Student: The target is a YARHG domain-containing protein from Methylobacterium: MTDHATIRSAILIGLAAAGALLPFQASAQGCEELWYQRNRIFKEAGYCFRTPRGIRTFGNAGCAYDDERDVPLSVRQRDAVAAIRETERLLGCRP

The starting design is a 93-residue minibinder: NIILKMLIDNLMDINKQIRKVKKRLKKAEEEGADEDKIKKLEAQLATAYALQAGTFAIIIQAIWDYSTGGHHVTVASVEAHIARNNAIMAGMQ

The predicted pose of the binder on its target:
Amino acid sequence: MTDHATIRSAILIGLAAAGALLPFQASAQGCEELWYQRNRIFKEAGYCFRTPRGIRTFGNAGCAYDDERDVPLSVRQRDAVAAIRETERLLGCRP
Amino acid sequence: NIILKMLIDNLMDINKQIRKVKKRLKKAEEEGADEDKIKKLEAQLATAYALQAGTFAIIIQAIWDYSTGGHHVTVASVEAHIARNNAIMAGMQ
Repeated sequence: MTDHATIRSAILIGLAAAGALLPFQASAQGCEELWYQRNRIFKEAGYCFRTPRGIRTFGNAGCAYDDERDVPLSVRQRDAVAAIRETERLLGCRP
Repeated sequence: NIILKMLIDNLMDINKQIRKVKKRLKKAEEEGADEDKIKKLEAQLATAYALQAGTFAIIIQAIWDYSTGGHHVTVASVEAHIARNNAIMAGMQ
């Protein structure tokens, strides 16, 4: 650990804020959006969320399926979920 | 959705380019390459991250279009974006 590198990094961050921050901040905001859009598809198809985040965001009113594998996604919905999951993987989004 | 497939495929290519430039930078640093070579590779890496961020932003808009029935992202605009990305990455070879 070097104090000189830390000082230089702080100065560069101030000058290149938009460019230097894009990969980190875009990934965090994008991961939230990807998570939301993927789980919105499951909510629309009747999934009963099991995580506090899923329940808090979408609720379980009127849900029918406790297991993701049992949710009757259309071909279009499965394709969208697959595309979203691949994007999450490419960005390093946490599960 | 063809737009999402095109964008995701290009994002995969950008991620490959990031890995290549990182490897070249690591090797150049280990070999004690001159400062100009290191600076060039660092600029290529910054550029590749900018391509990633730009492509990611379009993917997010395309997912939103899919969800809302919007038409902000078109095939023509995606083709132009991908062509620009690929030309920039080819210049890094």

How does it sit?

Tutor: Every structure and outcome here comes from comparing computed predictions, with nothing measured. On the binder's first helix, Leu4 and Ile8 touch target Ala83, while Leu11 and Met12 meet target Leu90, whose backbone hydrogen-bonds to binder Asn15. The second helix contributes Tyr49, Phe56, Ile59, Ile60, Ile63, Trp64 and Tyr66. Each trial is compared with the template, the best design so far.

Student: Binder Ile63 rests against target Gln37 and Ile84. How does isoleucine 63 to arginine affect affinity?

Tutor: Predicted affinity decreases. No reliable binding arrangement emerges, perhaps because a long, charged side chain suits the nonpolar contact poorly.

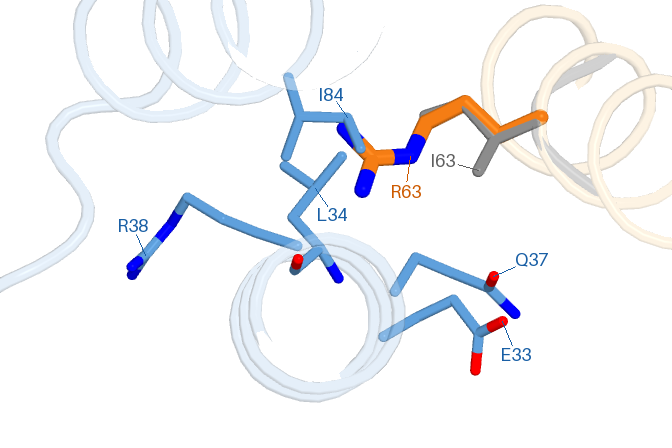
Isoleucine 63 to arginine, with the old side chain gray, the new one orange and target residues, including Gln37 and Ile84, blue. Dashes in these pictures mark polar contacts in a single prediction; the text follows the consensus of the predictions, so the two can differ.

Student: Binder Leu11 touches target Leu90. Is binding enhanced by leucine 11 to proline?

Tutor: No, predicted binding is diminished, and the binder's placement becomes uncertain. Proline lacks the backbone hydrogen needed for helical bonding, so it probably disturbs the first helix.

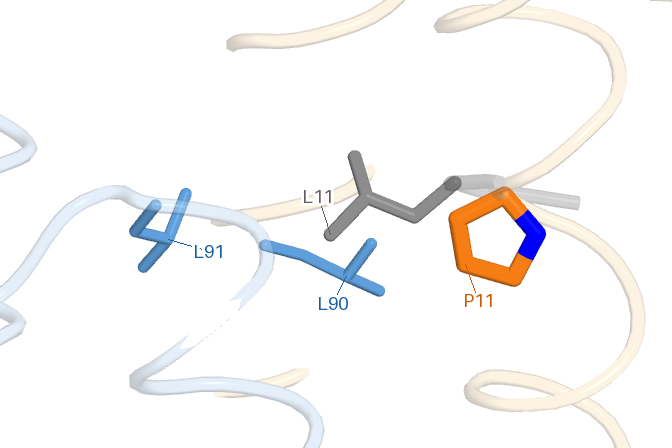
Leucine 11 to proline, near target Leu90 and Leu91.

Student: Binder Lys37 has no consistent target contact. Would swapping lysine 37 to glutamate be an upgrade?

Tutor: No, the prediction is more of a wash. Glutamate finds no lasting partner either, so the reversed charge is probably too distant to matter.

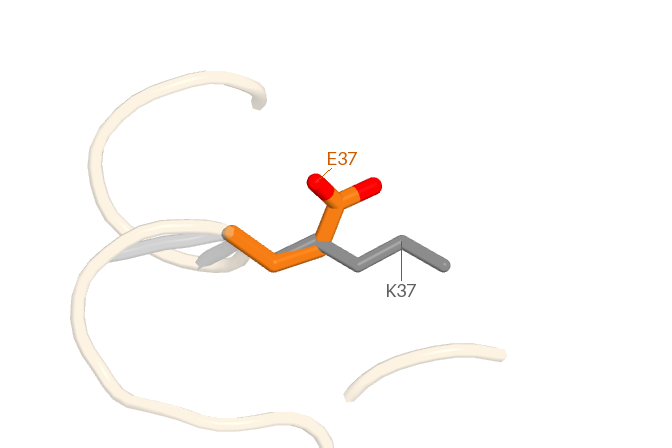
Lysine 37 to glutamate, with no target residue near enough to show.

Student: Binder Ile8 meets target Ala83. Does isoleucine 8 to phenylalanine leave binding intact?

Tutor: No, it impairs predicted binding, leaving no dependable placement. The rigid ring may be too bulky here.

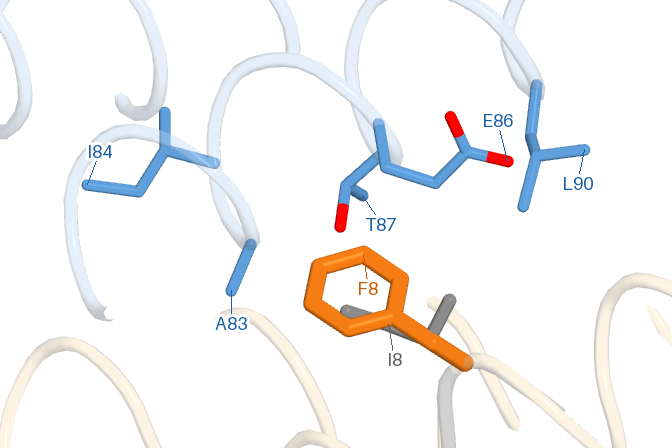
Isoleucine 8 to phenylalanine, near target Ala83, Glu86 and Thr87.

Student: Binder Ile60 lies against target Glu33 and Leu34. Should I prioritize isoleucine 60 to tyrosine?

Tutor: No, deprioritize it; predicted binding falls. The complex becomes uncertain, possibly because this spot cannot accommodate a large ring with a polar tip.

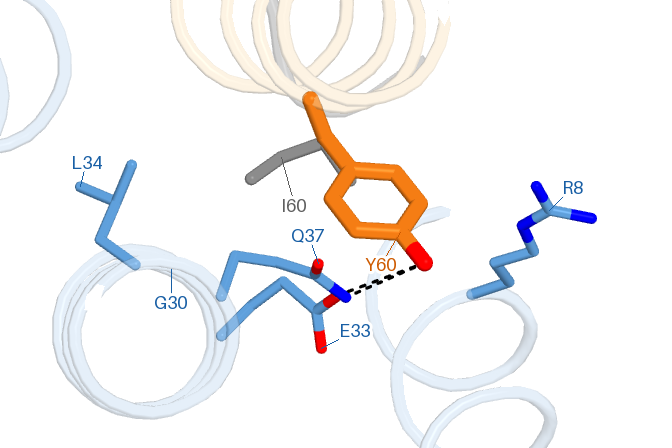
Isoleucine 60 to tyrosine, near target Glu33, Leu34 and Gln37.

Student: Binder Tyr49 touches target Pro23. Is binding gained or reduced with tyrosine 49 to phenylalanine?

Tutor: Neither; predicted binding is about the same, and the template keeps tyrosine. Phenylalanine also meets that proline, suggesting the hydroxyl adds little.

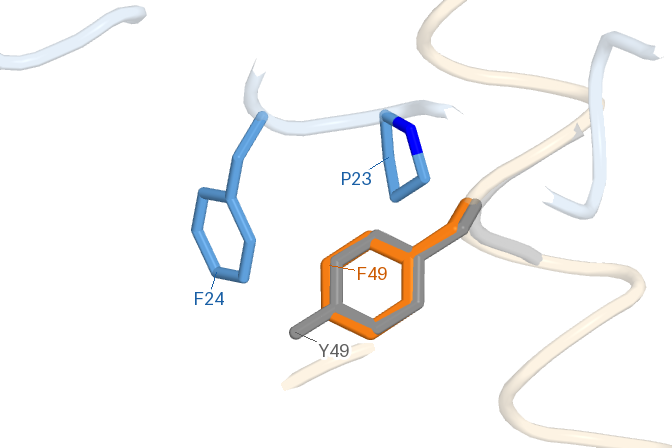
Tyrosine 49 to phenylalanine, near target Pro23 and Phe24.

Student: Back at binder Ile63, beside target Gln37 and Ile84, what is the effect of isoleucine 63 to tyrosine?

Tutor: Computed affinity decreases, with no convincing fit. Tyrosine and arginine are both larger than isoleucine, so shape may matter more than charge.

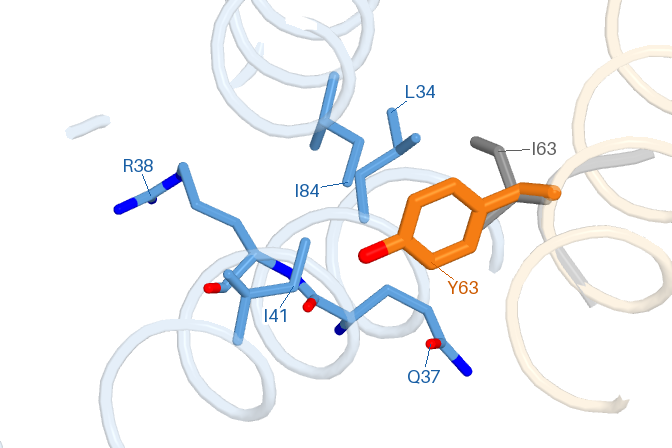
Isoleucine 63 to tyrosine, near target Gln37, Ile41 and Ile84.

Student: Binder Ala50 has no regular partner on the target. Does alanine 50 to glutamine enhance binding?

Tutor: No, predicted binding is essentially unaltered. Glutamine only grazes target Leu15, probably too lightly to help.

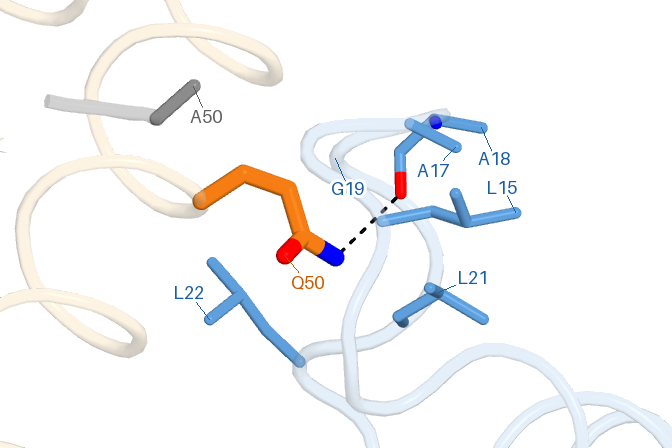
Alanine 50 to glutamine, near target Leu15, Ala18 and Leu22.

Student: Binder Tyr66 leans on target Arg76 and Ala80. Suppose I change tyrosine 66 to aspartate. Is that an upgrade?

Tutor: No, a predicted downgrade, with the binder's position unresolved. An acid could in principle pair with the arginine, but that apparently cannot replace the ring's packing.

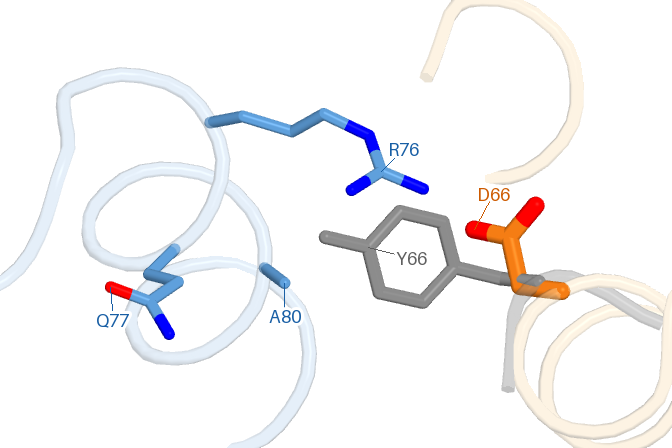
Tyrosine 66 to aspartate, near target Arg76, Gln77 and Ala80.

Student: At that same contact with target Arg76 and Ala80, does tyrosine 66 to glutamate leave binding intact?

Tutor: No, it impairs modelled binding. Again no trustworthy arrangement appears, suggesting that extra reach does not make an acid suitable.

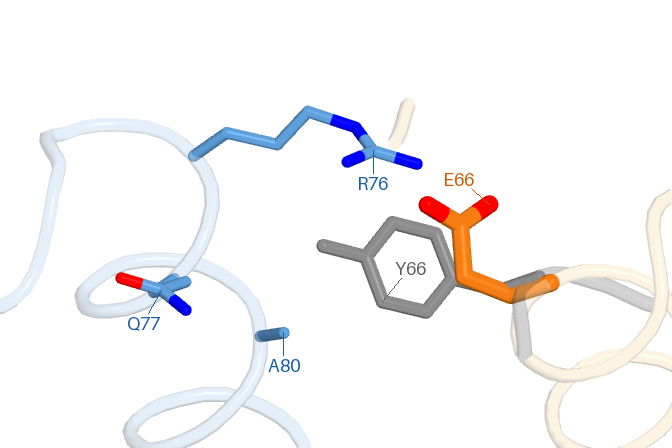
Tyrosine 66 to glutamate, near target Arg76, Gln77 and Ala80.

Student: Returning to binder Ile8, against target Ala83, should I prioritize isoleucine 8 to leucine?

Tutor: No particular reason; predicted binding is about unchanged, so isoleucine stays. Leucine touches target Ala83, Glu86 and Thr87, without evident benefit from the added contacts. Unlike phenylalanine, it matches isoleucine's size, which may explain the tolerance.

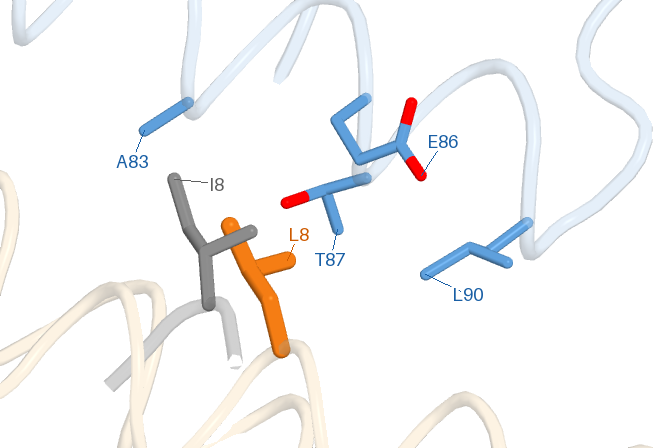
Isoleucine 8 to leucine, near target Ala83, Glu86 and Thr87.

Student: Where binder Tyr66 meets target Arg76 and Ala80, is binding gained or reduced with tyrosine 66 to tryptophan?

Tutor: Reduced, in the prediction, and the binder cannot be placed reliably. Taken with the acids, this suggests a preference for tyrosine's particular shape or hydroxyl. The template is still the starting design.

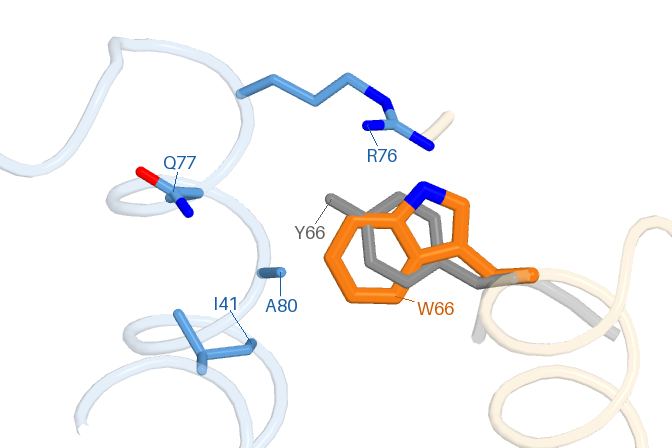
Tyrosine 66 to tryptophan, near target Ile41, Arg76 and Ala80.

Student: Binder Phe56 presses against target Gly30, Leu34 and Leu91. How does phenylalanine 56 to valine affect affinity?

Tutor: Predicted affinity increases greatly, and this becomes the template. Valine keeps only the contact with target Leu91, so the contacts alone don't explain the gain. Perhaps the smaller side chain relieves crowding and lets the helix settle.

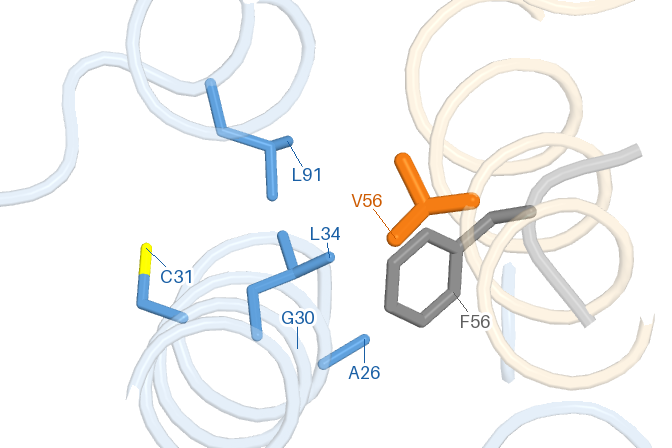
Phenylalanine 56 to valine, near target Gly30, Leu34 and Leu91.

Student: In this template, binder Ile63 touches target Ile84. Is binding enhanced by isoleucine 63 to methionine?

Tutor: No, predicted binding is greatly diminished, with no well-defined complex, so isoleucine stays. Methionine is nonpolar too, but like arginine and tyrosine it is longer, suggesting that this site needs a compact, branched shape.

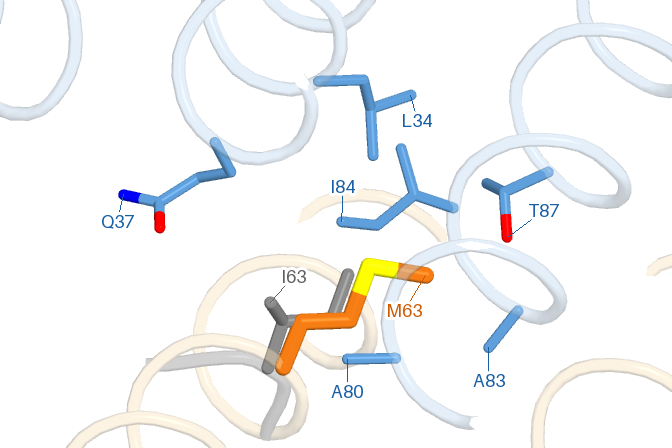
Isoleucine 63 to methionine, near target Leu34, Gln37 and Ile84.

Student: Binder Met12 rests on target Leu90. Would methionine 12 to arginine be an upgrade?

Tutor: Yes, a predicted upgrade, and the substitution joins Val56 in the template. Arginine still touches target Leu90 and adds packing and a salt bridge with target Glu86. That attraction probably outweighs repulsion from nearby target Arg89.

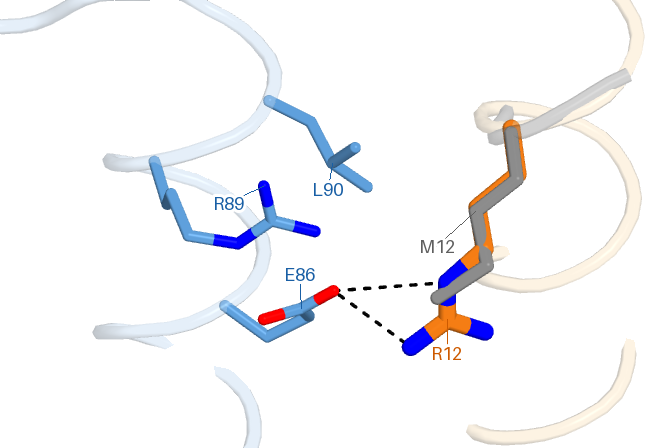
Methionine 12 to arginine, near target Glu86, Arg89 and Leu90.

Student: Binder Trp64 now hydrogen-bonds to target Glu33 and lies against target Gln37 and Arg40. Does tryptophan 64 to lysine leave binding intact?

Tutor: Yes, and it improves predicted binding, so the template takes it on. Lysine retains only the contact with target Gln37, which doesn't explain the improvement. A flexible, positive side chain may suit the surroundings of target Glu33.

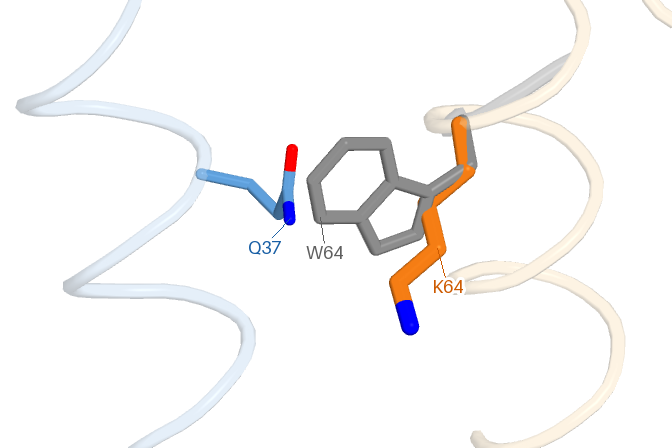
Tryptophan 64 to lysine, near target Gln37.

Student: Binder Ser67 hydrogen-bonds to target Arg40. Should I prioritize serine 67 to methionine?

Tutor: Yes, prioritize it; predicted binding rises, and the substitution is kept. Methionine reaches target Ile41, Arg76, Gln77 and Ala80, and this broader packing probably outweighs the lost hydrogen bond. Elsewhere, binder Val56 gains contact with target Thr87, and binder Leu4 leaves target Ala83. Binder Tyr66 loses contact with target Ala80 but gains a hydrogen bond to target Asp79.

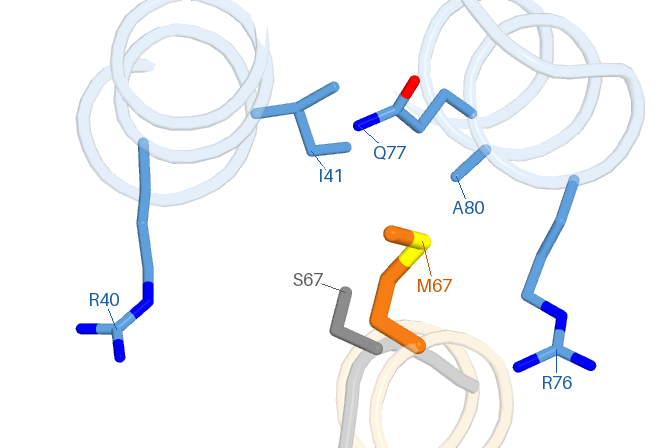
Serine 67 to methionine, near target Arg40, Ile41, Arg76, Gln77 and Ala80.

Student: Which design comes out best overall?

Tutor: The binder carrying Val56, Arg12, Lys64 and Met67 ranks far above the start, with a confidently predicted interface. Its sequence is: NIILKMLIDNLRDINKQIRKVKKRLKKAEEEGADEDKIKKLEAQLATAYALQAGTVAIIIQAIKDYMTGGHHVTVASVEAHIARNNAIMAGMQ

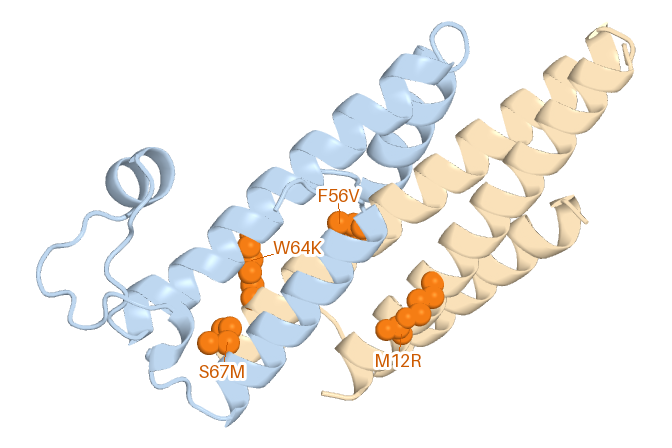
The final complex, with the target pale blue, the binder pale orange and side chains that differ from the start as orange spheres.

Student: What does this target want from a binder?

Tutor: The predictions favor compact nonpolar side chains along the middle of the second helix: Val56 against target Thr87 and Leu91, Ile59 against target Thr87, Ile60 against target Glu33 and Leu34, and Ile63 against target Ile84. Farther along, they favor Tyr66 beside target Arg76 and Asp79, and a flexible methionine at 67 reaching target Ile41. On the first helix, isoleucine or leucine serves at 8, while Leu11 and Asn15 engage target Leu90.

They also favor positive side chains near the target's acids: in the final design, binder Arg12 forms a salt bridge with target Glu86, as binder Lys64 does with target Glu33. Either tyrosine or phenylalanine serves at binder position 49. In the binder, the predictions argue against proline at 11, aromatic bulk at 8, 56 or 60, longer side chains at 63, and acids or tryptophan at 66.